Q: The target is nucleoside diphosphate kinase from an Elusimicrobiota bacterium, and the binder is a 64-residue minibinder.

Target: MAKEISCVIVKPDGVGKSVVGKIIDRLEGEGFRLLAARMIRPTAERMGEFYAEHRGKPFYEGLLKFITTGPAVVTVWEGENVISRVRALIGATDPKKAAPGTFRGQWGTDNRRNLVHASDSPSSGARETAFFFTPEELAPYDPALWSRPEFAPPSA

Starting binder: MDEVVRKIARGIKAVANDGSLSNREKFYKFLELAMYAQLYRDKTGDQRFKALLKILLKEFKKLE

Here is the predicted structure of the unmutated complex.
Amino acid sequence: MAKEISCVIVKPDGVGKSVVGKIIDRLEGEGFRLLAARMIRPTAERMGEFYAEHRGKPFYEGLLKFITTGPAVVTVWEGENVISRVRALIGATDPKKAAPGTFRGQWGTDNRRNLVHASDSPSSGARETAFFFTPEELAPYDPALWSRPEFAPPSA
Amino acid sequence: MDEVVRKIARGIKAVANDGSLSNREKFYKFLELAMYAQLYRDKTGDQRFKALLKILLKEFKKLE
């Protein structure tokens, strides 16, 4: 129960502002483990399913139009309390209310163009991860395996 | 397709009822089942996979 999974999506405004690397760097710096990452070209059909809980709300169609304006980067992170800790790094939904040190405070534009999505619960993290990734793409790993001597080139 | 739906459904029940699994172990086993259910829903459009995903969401919430 200590470790959770969060799906963190850098939206087209974040990709357009070239902050994908800055977001990934900050998340790794927190000690979270990156499990999967993929750049996607969102479609209205696919993201309509992703955002299905918002169907019927007045902002839904505008959200779909925005999220399909360019590429997005979908990432999955494992870590202790990653759900709440990532959401604290992101900041308030409205970037104008987000603290200056948060992602949204630094780089967000408005309530719609708010840079980044992150899972709001462990169950949402599971659903969203399963939405974007297959078992082959989501592999646990030993972060030190690469460093074992058997992977070194031959001495002579 | 009936076989895949039943296999995933049996997998969900087996994980939920396995008293030897920690909540963390159950979480990752349910996640694998959810990834397969989503994959087959995307490939086929069969509404039974949507139903399985709803069941899995309830199982994830129980682990919270």

How does this design sit?

A: All structures and binding outcomes here come from prediction, not measurement. The binder's second helix lays Phe27, Tyr28, Leu31, Met35, Tyr36 and Gln38 across a largely nonpolar surface that includes the target's Ile5, Ala126, Ala130 and Pro135. Binder Arg24 pairs with target Glu78 but lies near the like-charged Lys3, while binder Asp42 pairs with target Arg46. Leu57 and Phe60 in the binder's third helix, along with its terminal Glu64, gather around target Ser123.

Q: What does I55E/F60L do to the starting design?

A: It is expected to help, and this becomes the running best. Binder Leu60 covers target Ser123 and Ala126 as phenylalanine did, while position 55 makes no lasting target contact either way. Binder Phe27 gains target Pro122, though binder Met35 loses target Phe133. The smaller leucine may let the helices settle differently, but this round cannot separate the mutations.

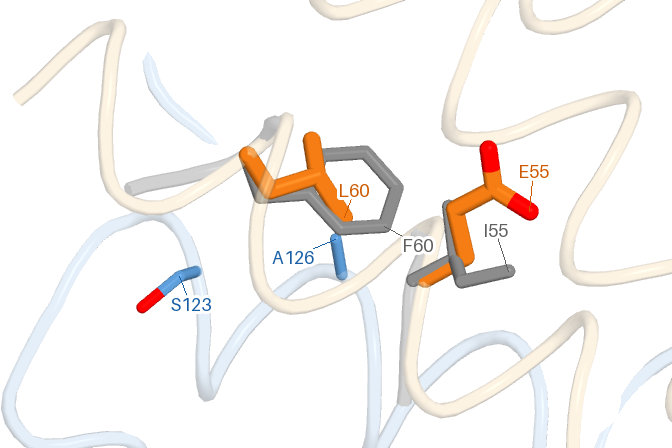
F60L and I55E with target Ser123 and Ala126, showing old side chains in gray, new ones in orange and target residues in blue. Only one of the repeated predictions is pictured each time, with dashes for its possible hydrogen bonds; some don't hold up in repeat predictions, and the text doesn't count them.

Q: What about F27I/A34L/Y36F on that running best?

A: The calculation strongly disfavors it. Binder Ile27 keeps target Pro122 but loses Ile5 and Ala126, which the ring reached. Binder Leu34 presses closer to target Ala130, and binder Phe36 still meets target Pro135. The binder's Tyr28 hydrogen bond to target Glu78 and its Asp42 salt bridge both disappear, suggesting a shifted fit despite new contacts with target Glu4.

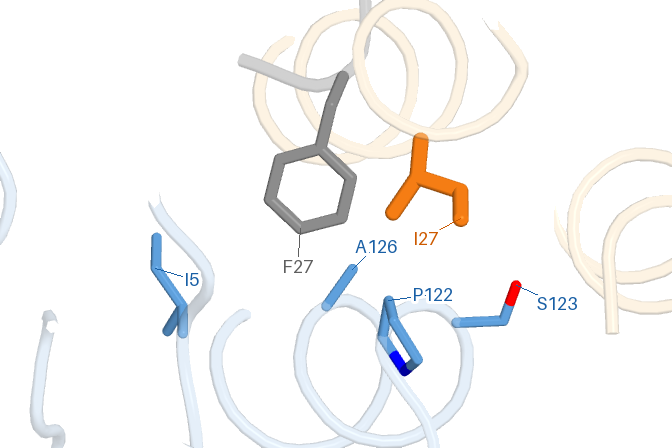
F27I with target Ile5, Pro122, Ser123 and Ala126.

Q: And L57I alone?

A: The predicted effect is about neutral, so the running best stands. In this design binder Leu57 rests against target Arg127, and isoleucine, equally large and nonpolar, does the same.

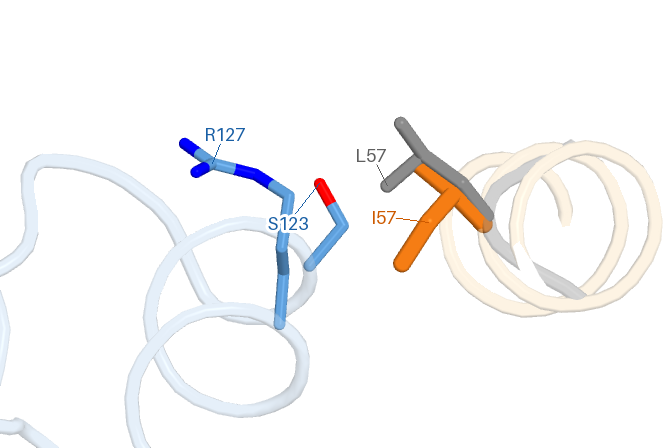
L57I with target Ser123 and Arg127.

Q: How does M35A fare?

A: It is predicted to destabilize the complex severely, leaving no reliable placement for the binder. Binder Met35 spans target Ala130, Thr134, Pro135 and Leu138. Alanine's methyl group presumably cannot fill the space occupied by that long, flexible side chain.

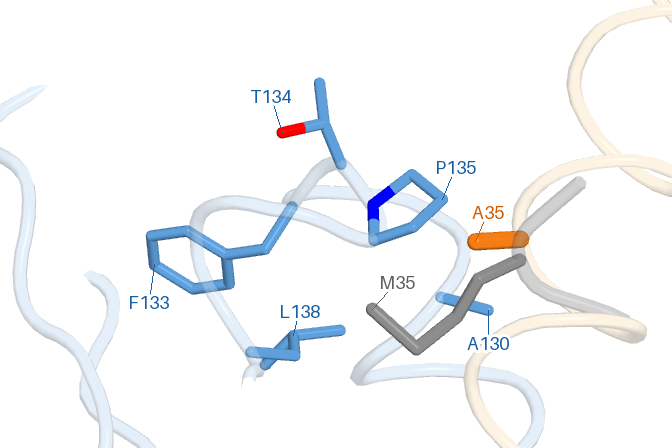
M35A with target Ala130, Phe133, Thr134, Pro135 and Leu138.

Q: What happens with L39F/L60Q?

A: The pair is computed to be highly unfavorable, and the binding position becomes uncertain. Binder Leu39 only grazed target Thr134, whereas binder Leu60 lay against target Ser123 and Ala126. A polar amide may suit that patch poorly, though the ring at 39 could also contribute.

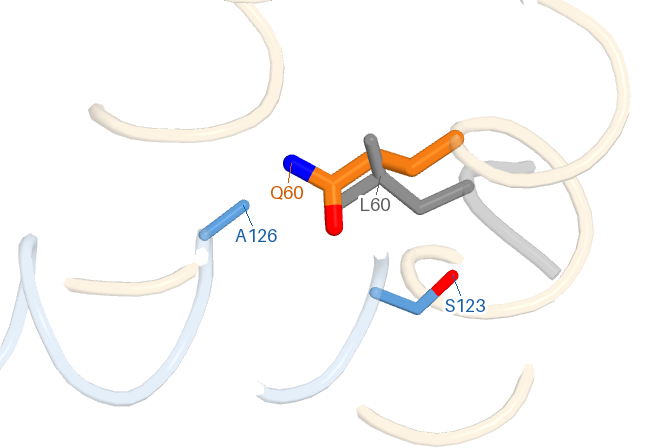
L60Q with target Ser123 and Ala126.

Q: And L31H/L57V?

A: This is expected to hurt badly, with no dependable docking. Binder Leu31 sat against target Ala126 and Thr129, where a polar histidine ring might struggle to find hydrogen-bond partners. Valine also shortens the binder side chain facing target Arg127, so either mutation could matter.

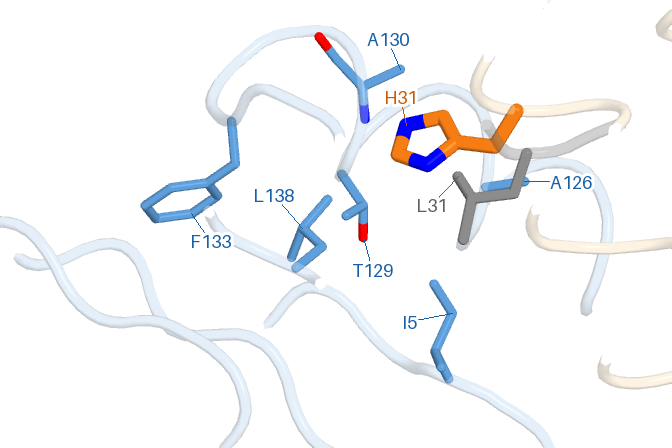
L31H with target Ile5, Ala126, Thr129, Ala130, Phe133 and Leu138.

Q: What comes of Y36W/Q38F/L39N?

A: The predicted effect is negative. Binder Trp36 retains target Pro135, binder Phe38 adds target Arg127 to its contacts with Ala130 and Phe131, and binder Asn39 loses the faint touch on target Thr134. Binder Arg41 now lies near target Arg46, and their repulsion may offset the added packing.

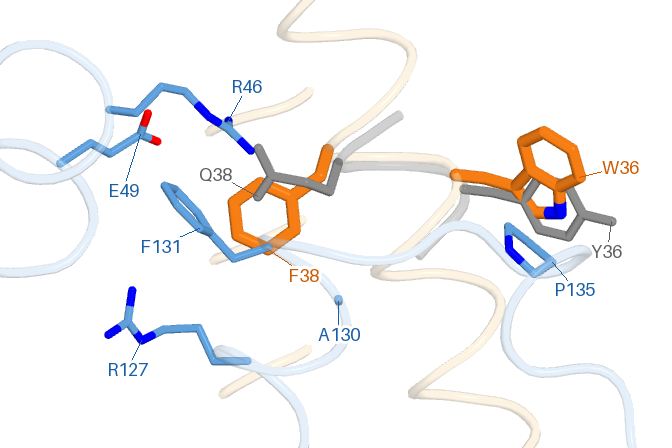
Q38F and Y36W with target Arg46, Glu49, Arg127, Ala130, Phe131 and Pro135.

Q: How about L39Y by itself?

A: It is disfavored by the calculation. Binder Tyr39 merely brushes target Thr134, just as leucine did. The larger ring gains no packing, but the contacts do not explain the decline.

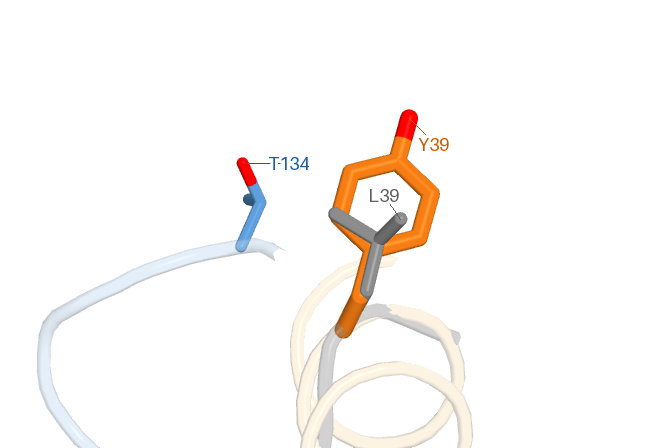
L39Y with target Thr134.

Q: What does F27W/Y28L/L31Q do?

A: It is predicted to be strongly destabilizing, and no trustworthy arrangement emerges. These binder positions together covered target Ile5, Pro122, Ala126 and Thr129. Tryptophan adds bulk, leucine lacks the hydroxyl that bonded to target Glu78, and glutamine brings polarity to a nonpolar contact. Their separate costs are unknown.

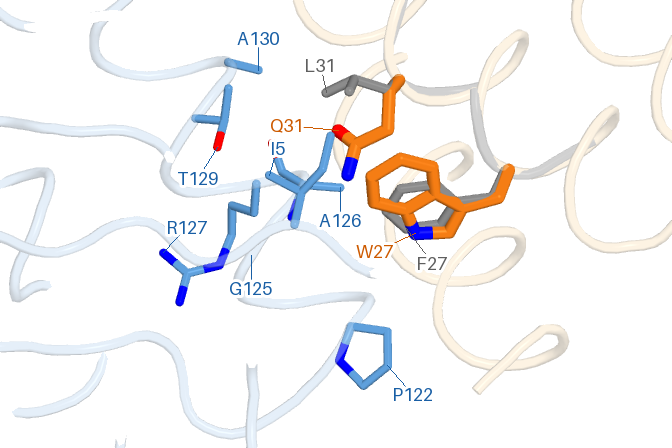
L31Q and F27W, overlaid on the earlier design's pose, with target Ile5, Pro122, Ala126 and Thr129.

Q: And L31F/Y36W?

A: The predicted effect is sharply negative, leaving the binder without a clear seat. Binder Trp36 still allowed docking against target Pro135 in an earlier combination, so suspicion leans toward binder Phe31. Its rigid ring may not fit where leucine met target Ala126 and Thr129.

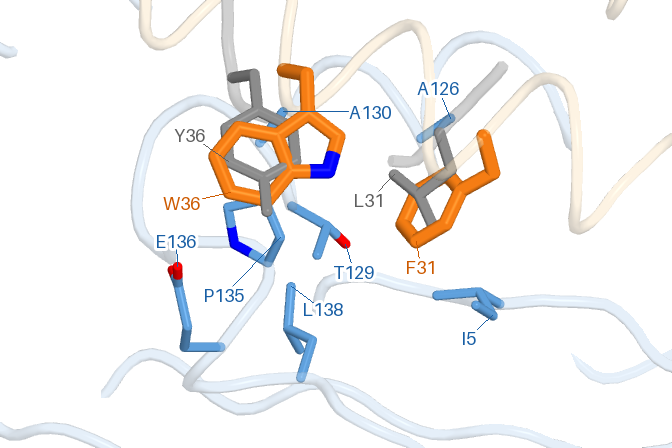
L31F and Y36W with target Ala126, Thr129 and Pro135.

Q: What about R24E/L39Y/E64K?

A: Together they are expected to hurt greatly, and the pose is unresolved. Binder Arg24 only skimmed target Lys3, and L39Y was already unfavorable alone. Binder Glu64 hydrogen-bonded to target Ser121 and to Ser123, including its backbone. Lysine cannot accept hydrogen bonds as a carboxylate does, which plausibly adds to the loss.

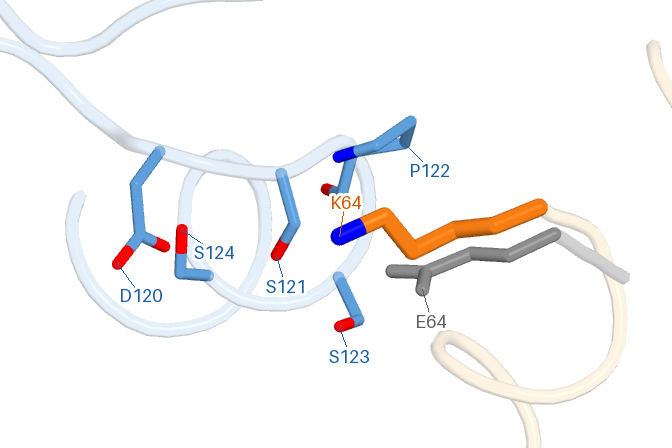
E64K, overlaid on the earlier design's pose, with target Ser121, Pro122 and Ser123.

Q: And R24E alone?

A: It is predicted to stabilize the complex and joins I55E/F60L in the running best. Binder Glu24 settles against target Lys3, which arginine scarcely reached. Placing a negative charge beside that lysine probably explains the gain. The previous round's loss therefore seems to come from its other mutations.

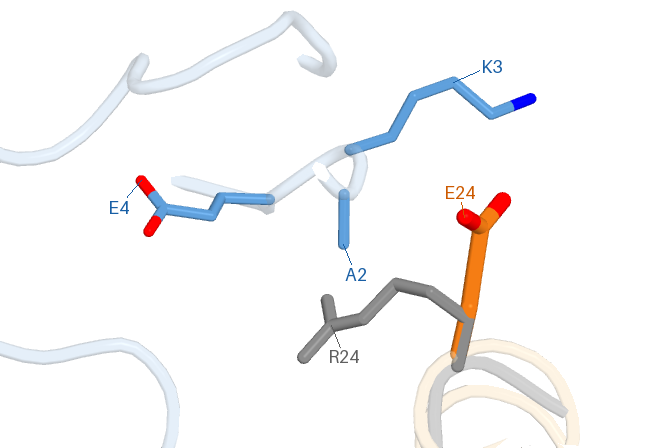
R24E with target Ala2, Lys3 and Glu4.

Q: From there, what does E24R/L57N do?

A: It is computed to be very unfavorable. Binder Arg24 forms a salt bridge with target Glu78, but returns positive charge to the vicinity of target Lys3. Binder Asn57 only glances off target Ser123 and Arg127, giving up the leucine's packing. Both mutations probably contribute.

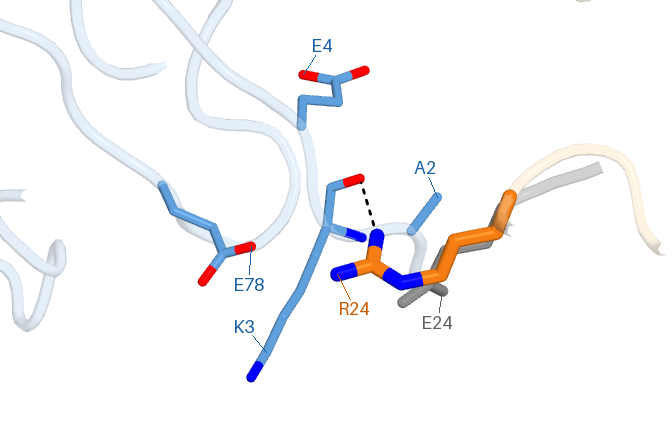
E24R with target Ala2, Lys3, Glu4 and Glu78.

Q: How does E24R/L31F/M35G come out?

A: The calculation disfavors it heavily and cannot place the binder with confidence. Besides reversing the charge near target Lys3, it puts a ring at the binder position facing target Ala126 and Thr129. Glycine removes the binder's Met35 side chain and tends to weaken helices. Given M35A, that alone might suffice.

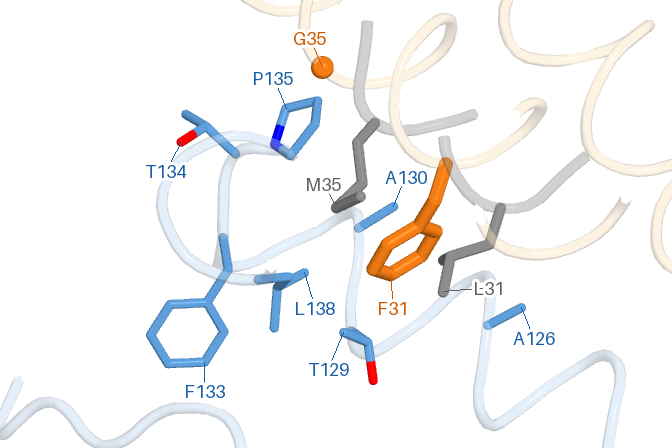
L31F and M35G with target Ala126, Thr129, Ala130, Pro135 and Leu138.

Q: What about E64F?

A: A large destabilization is predicted, with no well-defined docking. Binder Glu64 lay against target Pro122 and hydrogen-bonded to the side chain and backbone of target Ser123. Phenylalanine offers nonpolar surface but cannot make those bonds, suggesting that they matter here.

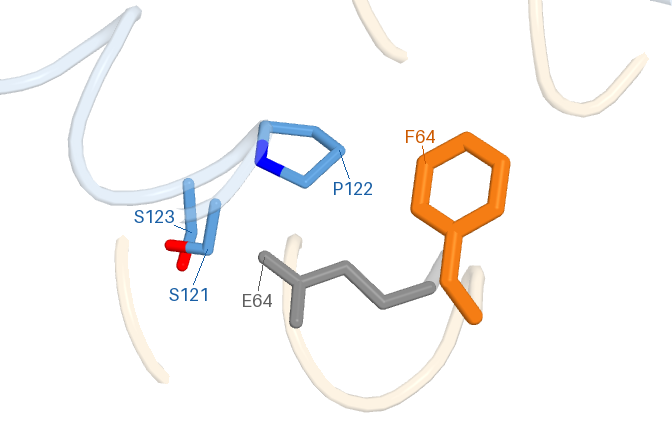
E64F, overlaid on the earlier design's pose, with target Ser121, Pro122 and Ser123.

Q: And Y36R/R41Y/L57I?

A: This is computed to be favorable, and all three mutations enter the running best. Binder Arg36 touches target Pro135 more lightly than tyrosine did, while binder Glu32 moves against that proline. Binder Tyr41 gives up arginine's salt bridge with target Glu49, and binder Ile57 keeps target Arg127. L57I was neutral earlier, pointing toward the other mutations, but the contacts offer no clear reason for the gain.

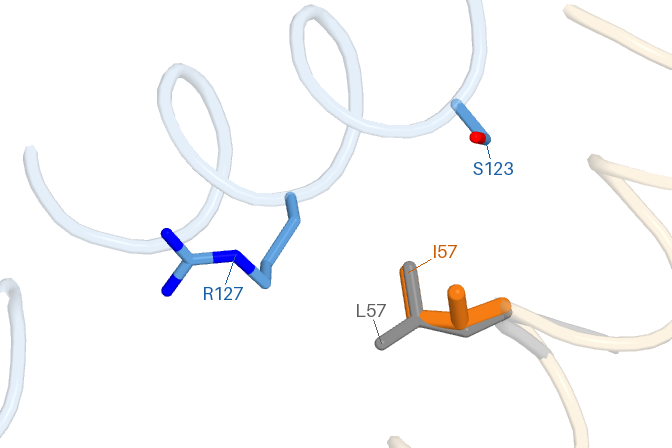
L57I with target Ser123 and Arg127.

Q: What does R10K/E32Y do to that design?

A: It is expected to hurt. Position 10, in the binder's first helix, has no persistent target contact with either residue. Binder Tyr32 meets target Pro140 instead of Pro135, where glutamate lay. Losing that contact may be the cost, although the mutation is not isolated.

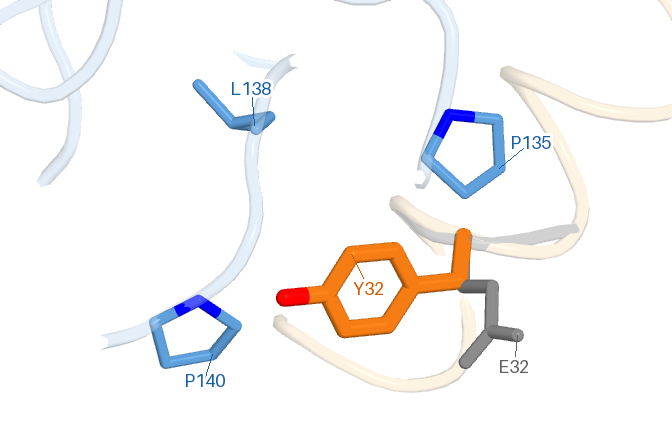
E32Y with target Pro135, Leu138 and Pro140.

Q: How about E64T?

A: The predicted effect is strongly negative. Binder Thr64 holds no lasting target contact, losing glutamate's packing against target Pro122 and Ser123 and its hydrogen bonds to that serine. Threonine is polar but probably too short, so this site seems to need reach as well as hydrogen bonding.

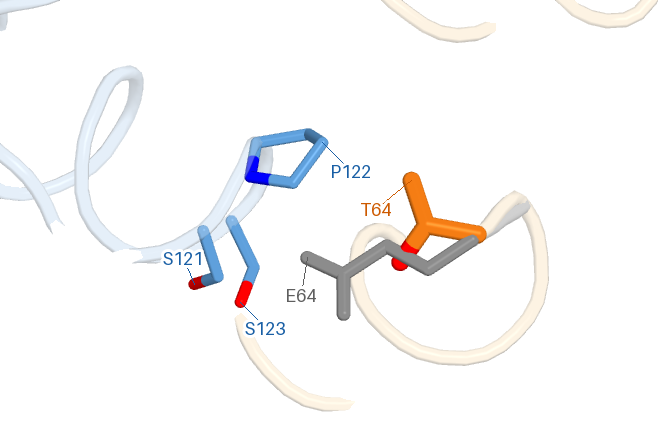
E64T with target Ser121, Pro122 and Ser123.

Q: And E55I?

A: The calculation is essentially indifferent, and the running best keeps glutamate. Neither residue at binder position 55 steadily contacts the target. Binder Glu24 loses its salt bridge with target Lys3, without an evident penalty. This reversal suggests that F60L supplied the first round's gain, although the surrounding sequence has since changed.

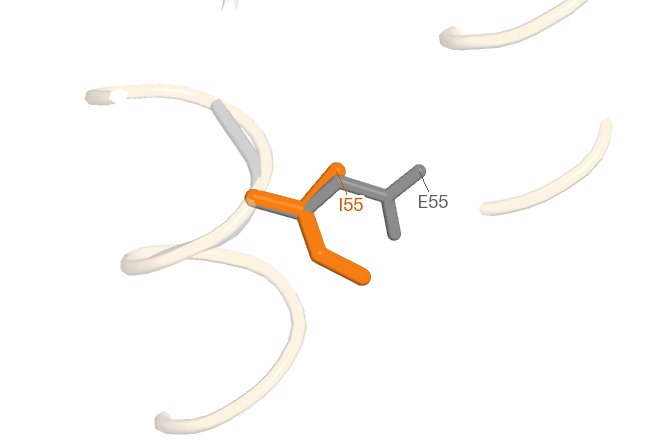
E55I, with no target residue near enough to draw.

Q: Which design comes out best overall?

A: The one carrying R24E/Y36R/R41Y/I55E/L57I/F60L. It is predicted to be far more favorable than the start, and its interface is modelled with confidence.

Final binder: MDEVVRKIARGIKAVANDGSLSNEEKFYKFLELAMRAQLYYDKTGDQRFKALLKELIKELKKLE

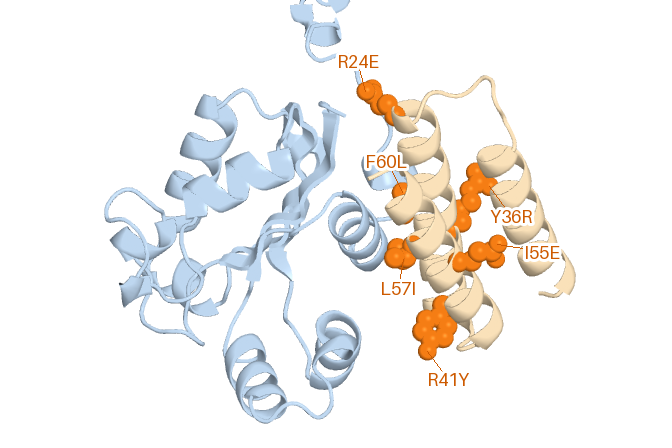
The whole final complex, with the target pale blue, the binder pale orange and side chains that differ from the start as orange spheres.

Q: What does this target want from a binder?

A: The predictions favor a nonpolar center on the binder's second helix. Long, flexible Met35 covers target Ala130, Thr134, Pro135 and Leu138. Binder Leu31 fits target Ala126 and Thr129, while the binder's aromatic Phe27 and Tyr28 cover target Ile5, with the tyrosine bonding to target Glu78. On the binder's third helix, the calculations favor leucine or isoleucine at 57 against target Arg127, and leucine at 60 against target Ser123 and Ala126.

Around that center, they favor binder Glu64 as a long hydrogen-bond acceptor for target Ser123, and binder Glu24 beside target Lys3. The best design also sets binder Glu32 against target Pro135 and binder Gln38 against target Ala130 and Phe131. Its Asp42 and Lys50 pair with target Arg46 and Glu49 respectively, though neither is tested directly.

The clearest things to avoid in the binder, according to the predictions, are shrinking Met35, replacing Glu64, arginine at 24 and tyrosine at 39. Rings or polar groups at 31, polar residues at 57 or 60, and replacements for Phe27 also look unfavorable, but that evidence comes only from combined mutations.